# Exploring a minibinder for a bacterial cofactor protein

The target is a bacterial dinitrogenase iron-molybdenum cofactor protein, or possibly one domain of it. Its binding site combines a hydrophobic helical surface with charged side chains and glycine-rich loops.

Target sequence: MKAAIATEGSRVAQHFGRCPHFTIVEIEGGSVISQERVVNPRAGPGSLPQFLKSQGIGLIICGGMGERAQVFFKQMGIDIILGVTGTIDEVVDNLTAGKLSGGKSLCPKGGGETVEPCDGKEER

Starting 67-residue minibinder: MSEEEFRRRMAELFDEVIPDDSEEAFRRAIRLIRENWDLFERIYKNMTDEIEKLMFKFWFEEVKKNQ

In silico complex, binder last:
């Protein structure tokens, strides 16, 4: 299966649609078959959905995504995991281990500069 | 308004709604569709590109919700 991870630098991007890069990961039998960092195709109207379809993406992983975008990508048959933070390496490891699950909370401010958990009990 | 211009404007508004979650762009898109309903319907019925059809299906459903 192939996943697109919204990427900013070495970390998961907080906002799906305006992230500078995607990390495209193919996983088979718990192993990474390929991993490639690509520039977010900001060319022209509708270029992002066409890109994701052309890559055969079945899963999007990001920090946050607007509700309308979520509806649209569901219509494309793409699953979404939200509320994900950390480095790309951490996310890929968790994904292959079956430990990556979606946060139901898009907290605290979504695409802002903050990447704190919703409950905020652990100081970081 | 020509079919080509309408499709271009709809796609531009889509790119503000989906990645930016712009409520203003959303409202403008819904208004544009309502003001040009016959054109929207004709384009949608004759559309062959699968992704573009999904984009127009998204708009069609949203217009129906706001009626």
């Amino acid at each position: 299966m192939k996943a697109a991870i919204a990427t900013e630098g070495s970390r998961v991007a907080q906002h799906f649609g305006r992230c500078p890069h995607f990390t495209i990961v193919e996983i088979e039998g718990g192993s990474v078959i390929s991993q490639e960092r690509v520039v977010n195709p900001r060319a022209g109207p509708g270029s992002l959905p066409q890109f994701l379809k052309s890559q055969g993406i079945g899963l999007i992983i990001c920090g946050g995504m607007g509700e309308r975008a979520q509806v649209f990508f569901k219509q494309m048959g793409i699953d979404i995991i939200l509320g994900v933070t950390g480095t790309i390496d951490e996310v890929v490891d968790n994904l292959t281990a079956g430990k990556l699950s979606g946060g139901k909370s898009l907290c605290p401010k979504g695409g802002g500069e903050t990447v704190e958990p919703c409950d905020g009990k652990e100081e970081r | 308004m020509s079919e080509e211009e309408f499709r271009r404007r709809m796609a531009e508004l889509f790119d503000e709604v989906i990645p930016d979650d712009s409520e203003e762009a959303f409202r403008r898109a819904i208004r544009l569709i309502r003001e040009n309903w016959d054109l929207f319907e004709r384009i949608y019925k004759n559309m062959t590109d699968e992704i573009e059809k999904l984009m127009f299906k998204f708009w069609f459903e949203e217009v129906k919700k706001n009626q």

Every structure and binding outcome here comes from prediction, with nothing measured.

Each candidate is compared with the parent sequence, the best design so far. Mutations are always in the binder, and three-letter residue names belong to the target unless marked otherwise.

## 1. Position 19

Proline 19, in the binder's first helix, only grazes His15 and Gly17. What does changing it to glutamine do?

Prediction: The candidate is superior by the score and becomes the parent sequence. Glutamine rests against Arg18 and Leu48, probably helped by its longer reach.

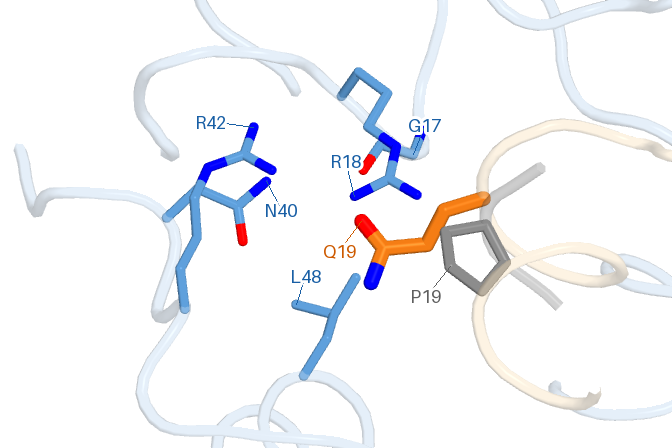
Proline 19 (gray) to glutamine (orange), with target Gly17, Arg18 and Leu48 in blue. The close-ups each come from a single predicted structure, whose polar contacts are dashed; the text follows the consensus of the predictions, so the two can differ.

## 2. Positions 18 and 51

Isoleucine 18 touches Ala69 and Phe73, while isoleucine 51, in the fourth helix, meets Pro49, Gln50, Lys53 and Met76. What about isoleucine 18 to valine with isoleucine 51 to tyrosine?

Prediction: The score is comparable, so the parent sequence stays. The binder shifts, valine gains Pro49 and tyrosine misses Met76. Gains and losses may cancel.

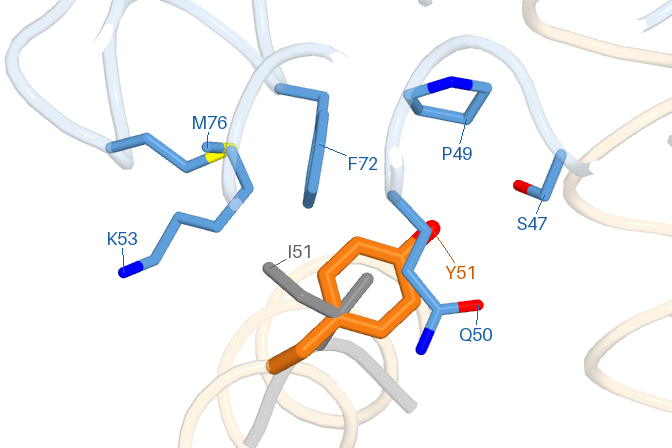
Isoleucine 51 to tyrosine, with target Pro49, Gln50, Lys53 and Met76.

## 3. Positions 19 and 51

Glutamine 19 contacts Arg18 and Leu48, and isoleucine 51 covers the patch around Pro49. How does glutamine 19 to aspartate fare with isoleucine 51 to asparagine?

Prediction: It is far inferior by the score. Aspartate reaches only Gly17 and asparagine only Lys53, suggesting that these short polar groups cover too little surface.

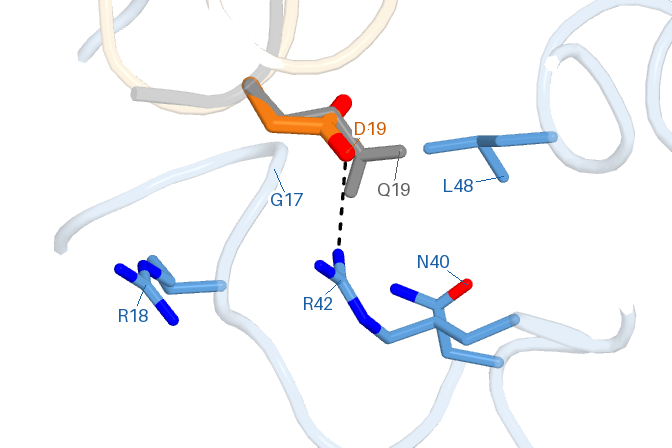
Glutamine 19 to aspartate, with target Gly17, Arg18 and Leu48.

## 4. Positions 15 and 58

Aspartate 15 touches Pro45 and hydrogen-bonds to the Gly46 backbone. Phenylalanine 58 lies against Arg68 and Phe72. What follows from aspartate 15 to asparagine plus phenylalanine 58 to leucine?

Prediction: By the score, the pair is far inferior. Asparagine keeps its hold on the loop, but leucine loses Arg68 and binder Gln19 leaves Arg18. Either loss could contribute.

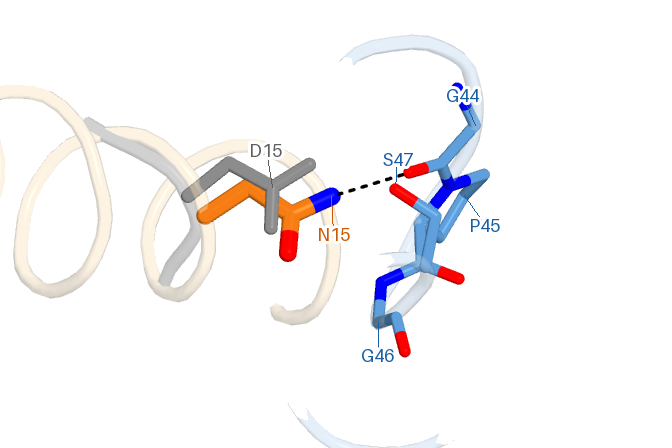
Aspartate 15 to asparagine, with target Gly44, Pro45 and Gly46.

## 5. Position 14

Phenylalanine 14, in the first helix, meets Phe72. What if it becomes tyrosine?

Prediction: The result is far inferior. Tyrosine keeps Phe72 and adds Pro49, while binder Gln19 loses Arg18. The added hydroxyl may fit poorly on this hydrophobic surface.

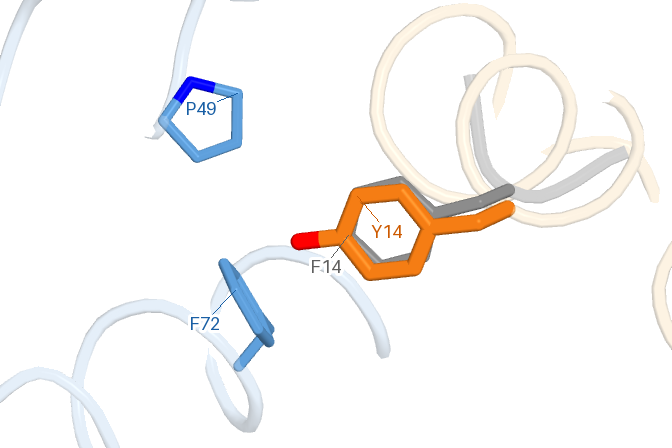
Phenylalanine 14 to tyrosine, with target Pro49 and Phe72.

## 6. Positions 20 and 57

Aspartate 20 forms a salt bridge with Arg18, and lysine 57 brushes Gln75. What comes of aspartate 20 to tyrosine with lysine 57 to asparagine?

Prediction: This candidate scores as inferior. Tyrosine touches Arg18 without pairing with its charge, a plausible cost, and asparagine finds no lasting contact.

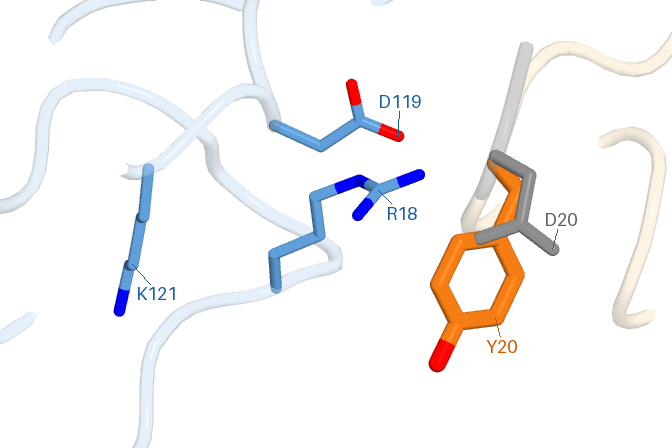
Aspartate 20 to tyrosine, with target Arg18 and Asp119.

## 7. Positions 19 and 58

Glutamine 19 sits against Arg18 and Leu48, phenylalanine 58 against Arg68 and Phe72. How about glutamine 19 to tryptophan and phenylalanine 58 to glutamine?

Prediction: The score rates it far inferior. Tryptophan spreads over Phe16, Gly17, Leu48, Pro49 and Phe73 but drops Arg18, and the new glutamine only skims the target. The added hydrophobic contact apparently cannot compensate.

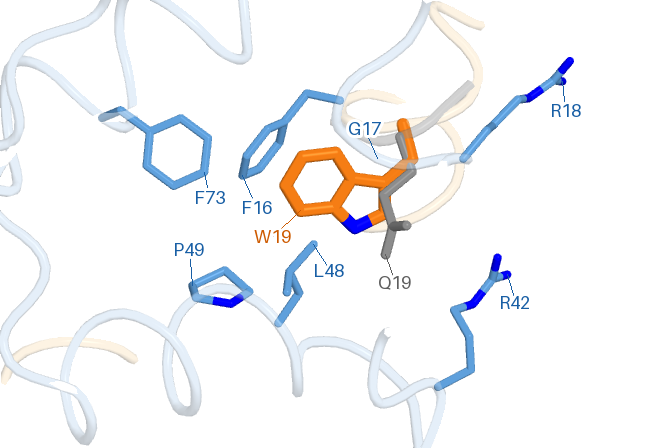
Glutamine 19 to tryptophan, with target Phe16, Leu48 and Phe73.

## 8. Position 58

Does phenylalanine 58 to glutamate, replacing the ring beside Arg68 and Phe72, make a difference?

Prediction: The score is essentially unchanged, and phenylalanine stays. Glutamate merely brushes Val71, while binder Phe14 gains Pro49 and binder Asp21 gains Gly66, perhaps offsetting the lost packing.

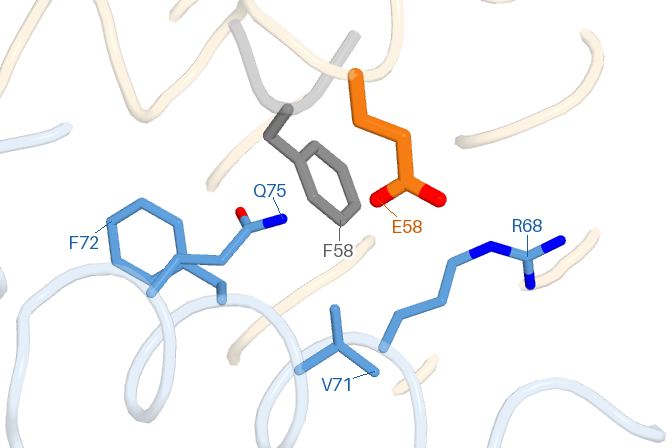
Phenylalanine 58 to glutamate, with target Arg68, Val71 and Phe72.

## 9. Positions 50 and 58

Glutamate 50 grazes Lys53, and phenylalanine 58 leans on Arg68 and Phe72. What happens with glutamate 50 to aspartate and phenylalanine 58 to valine?

Prediction: Together they are inferior by the score. Aspartate still grazes Lys53, and valine hardly reaches Phe72 and Gln75. Lost packing may matter here because nothing replaces it.

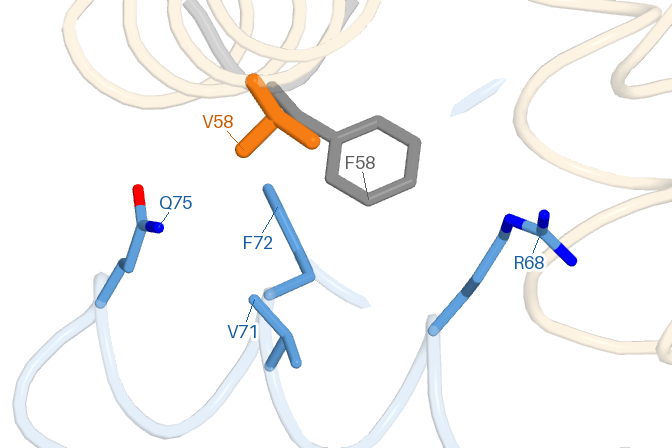
Phenylalanine 58 to valine, with target Arg68, Phe72 and Gln75.

## 10. Position 21

Aspartate 21, in a binder loop, touches Lys109, Pro117 and Cys118, hydrogen-bonding to the Cys118 backbone. How does aspartate 21 to tryptophan compare?

Prediction: It scores as inferior. The ring keeps Lys109 and finds new neighbors, including His15 and Met65, but these probably fail to repay the lost hydrogen bond.

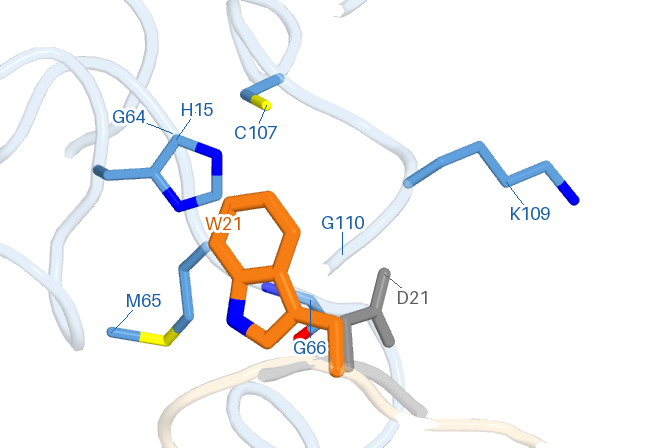
Aspartate 21 to tryptophan, with target His15, Met65 and Lys109.

## 11. Positions 19 and 55

Glutamine 19 reaches Arg18 and Leu48, and methionine 55 touches Phe72. What about glutamine 19 to threonine with methionine 55 to tyrosine?

Prediction: A far inferior score results. Tyrosine retains Phe72, but threonine seems too short, only skimming Gly17 and Arg18. Binder Asp15 also loses its bond to Gly46.

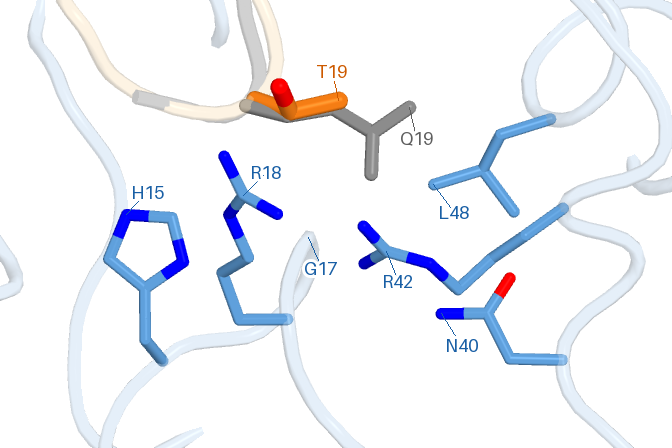
Glutamine 19 to threonine, with target Gly17, Arg18 and Leu48.

## 12. Positions 49 and 55

Aspartate 49 hydrogen-bonds to Gln50 from a binder loop, while methionine 55 meets Phe72. What do aspartate 49 to glutamine and methionine 55 to leucine bring?

Prediction: The combination is inferior by the score. Leucine keeps Phe72, whereas glutamine has no stable partner, making the missing hydrogen bond the likelier cause.

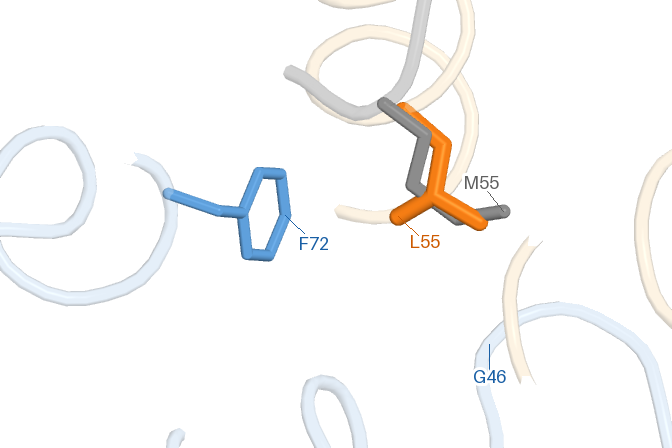
Methionine 55 to leucine, with target Gly46 and Phe72.

## 13. Positions 51 and 59

Isoleucine 51 contacts Pro49, Gln50, Lys53 and Met76, while tryptophan 59 has no consistent target contact. How does isoleucine 51 to valine fare with tryptophan 59 to leucine?

Prediction: It scores about level, and neither mutation is kept. Leucine also stays clear of the target. Valine loses only Met76, so a smaller hydrophobic group seems sufficient.

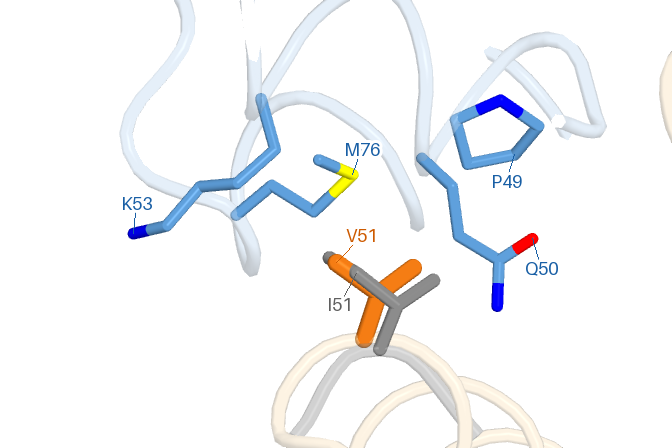
Isoleucine 51 to valine, with target Pro49, Gln50, Lys53 and Met76.

## 14. Positions 14 and 51

Phenylalanine 14 rests on Phe72, and isoleucine 51 on the patch around Pro49. What if phenylalanine 14 to histidine accompanies isoleucine 51 to valine?

Prediction: Far superior by the score, this becomes the parent sequence. Histidine keeps Phe72, and valine holds Pro49, Gln50 and Lys53. Binder Ile18 gains Pro49, while binder Leu54 and Met55 ease off Phe72. The smaller side chains may let the helices settle differently, but the contacts do not explain so large a gain, and neither mutation is tested alone.

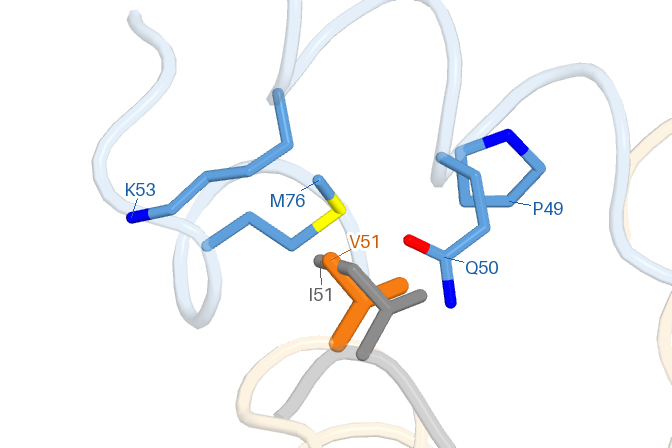
Isoleucine 51 to valine, shown with target Pro49, Gln50 and Lys53.

## 15. Positions 19 and 51

Glutamine 19 now touches Gly17, Arg18 and Leu48 and hydrogen-bonds to the Arg18 backbone. Valine 51 covers Pro49, Gln50 and Lys53. What about glutamine 19 to lysine with valine 51 to asparagine?

Prediction: The score is far inferior. Lysine trades Arg18 for the Arg42 backbone, and asparagine makes only faint contact. Binder Asp49 and Glu50 lose their links to target Gln50 and Lys53, suggesting that this whole patch loosens.

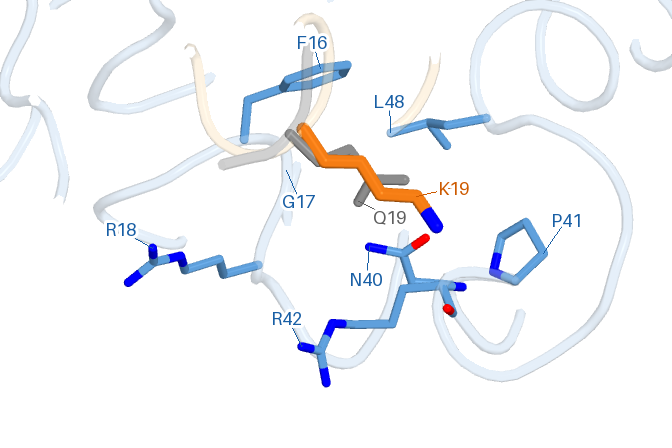
Glutamine 19 to lysine, with target Arg18, Arg42 and Leu48.

## 16. Position 58

Phenylalanine 58 now lies across Arg68, Val71 and Phe72. What does changing it to aspartate do?

Prediction: The candidate is far inferior by the score. Aspartate just brushes Gln75, and binder Glu61 loses its hydrogen bond there. Since glutamate is tolerated in candidate 8, shorter reach or the different parent sequence may matter more than charge.

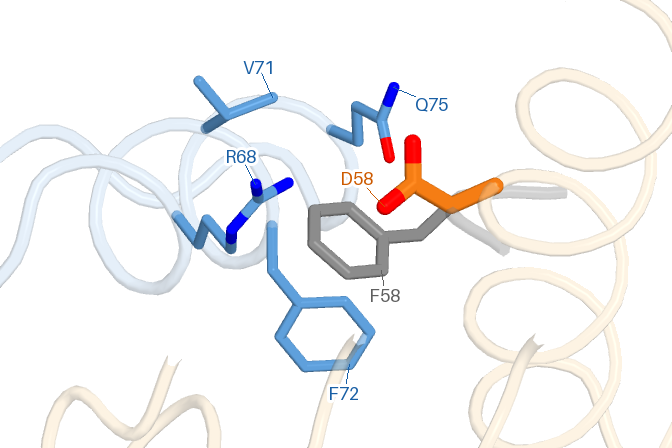
Phenylalanine 58 to aspartate, with target Arg68, Phe72 and Gln75.

## 17. Positions 15 and 20

Aspartate 15 holds Pro45 and Gly46, and aspartate 20 pairs with Arg18. How do aspartate 15 to asparagine and aspartate 20 to glutamate compare?

Prediction: They score as far inferior. Glutamate forms salt bridges with Arg18 and Arg42, but asparagine scarcely meets its loop and binder Gln19 loses Arg18. Those losses probably outweigh the added bridge.

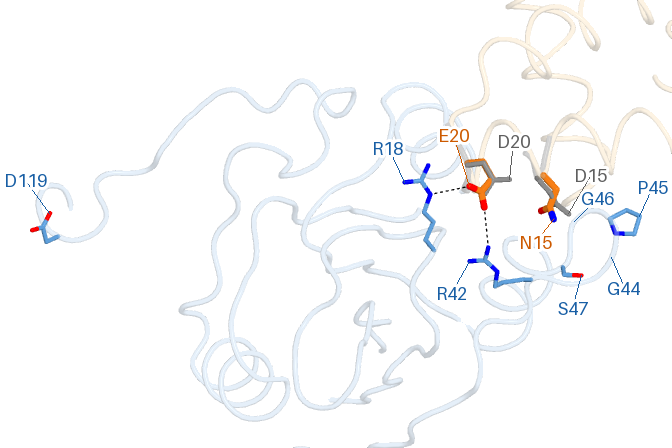
Aspartate 15 to asparagine and aspartate 20 to glutamate, with target Arg18, Arg42 and Gly46.

## 18. Position 11

Alanine 11, in the first helix, sits against Pro45. What is the effect of alanine 11 to serine?

Prediction: Serine is inferior by the score. It only grazes Pro45 and Gly46, and binder Asp15 loses both. A hydroxyl may disturb this close nonpolar fit.

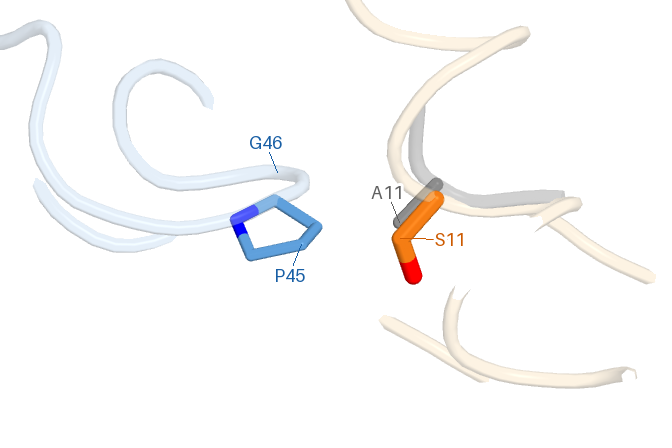
Alanine 11 to serine, with target Pro45 and Gly46.

## 19. Position 55

Methionine 55 now makes only glancing contact with Phe72. What if it becomes leucine?

Prediction: The two are comparable by the score, and methionine stays. Leucine touches Phe72 just as lightly, which may explain the tie.

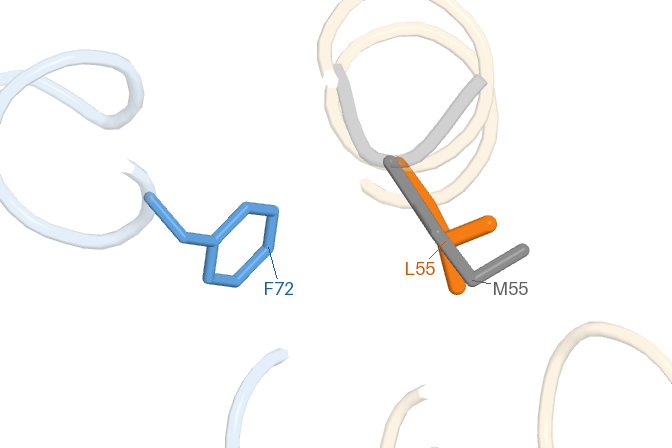
Methionine 55 to leucine, with target Phe72.

## What this target wants from a binder

The best design is candidate 14, far superior to the start by the score. It carries proline 19 to glutamine, phenylalanine 14 to histidine and isoleucine 51 to valine.

Final sequence: MSEEEFRRRMAELHDEVIQDDSEEAFRRAIRLIRENWDLFERIYKNMTDEVEKLMFKFWFEEVKKNQ

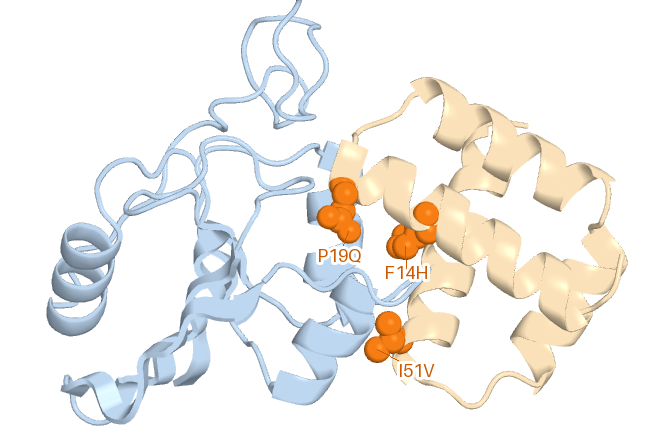
The final complex, with the target pale blue, the binder pale orange and the mutated side chains as orange spheres.

On the target's helices, the predictions favor binder His14 and Val51 as a pair, the first against Phe72 and the second against Pro49, Gln50 and Lys53. Binder Ile18 and Phe58 add hydrophobic packing around Phe72. At the edges, acidic binder residues Glu23, Asp49 and Glu50 meet target Arg68, Gln50 and Lys53, respectively.

Along the target's loops, the predictions favor a small nonpolar side chain at binder position 11 beside Pro45, and aspartates at 15 and 21 for backbone hydrogen bonds. They also favor binder Gln19 and Asp20 around Arg18: every candidate that loses the contact between position 19 and Arg18 is inferior, though other changes accompany that loss.

The predictions argue against serine at binder position 11, tyrosine at 14, tryptophan at 21 and aspartate at 58. Asparagine at 15 or 51 also looks unfavorable, although it appears only in paired mutations. Overall, they favor preserving well-placed polar contacts over adding bulk to touch more of the target.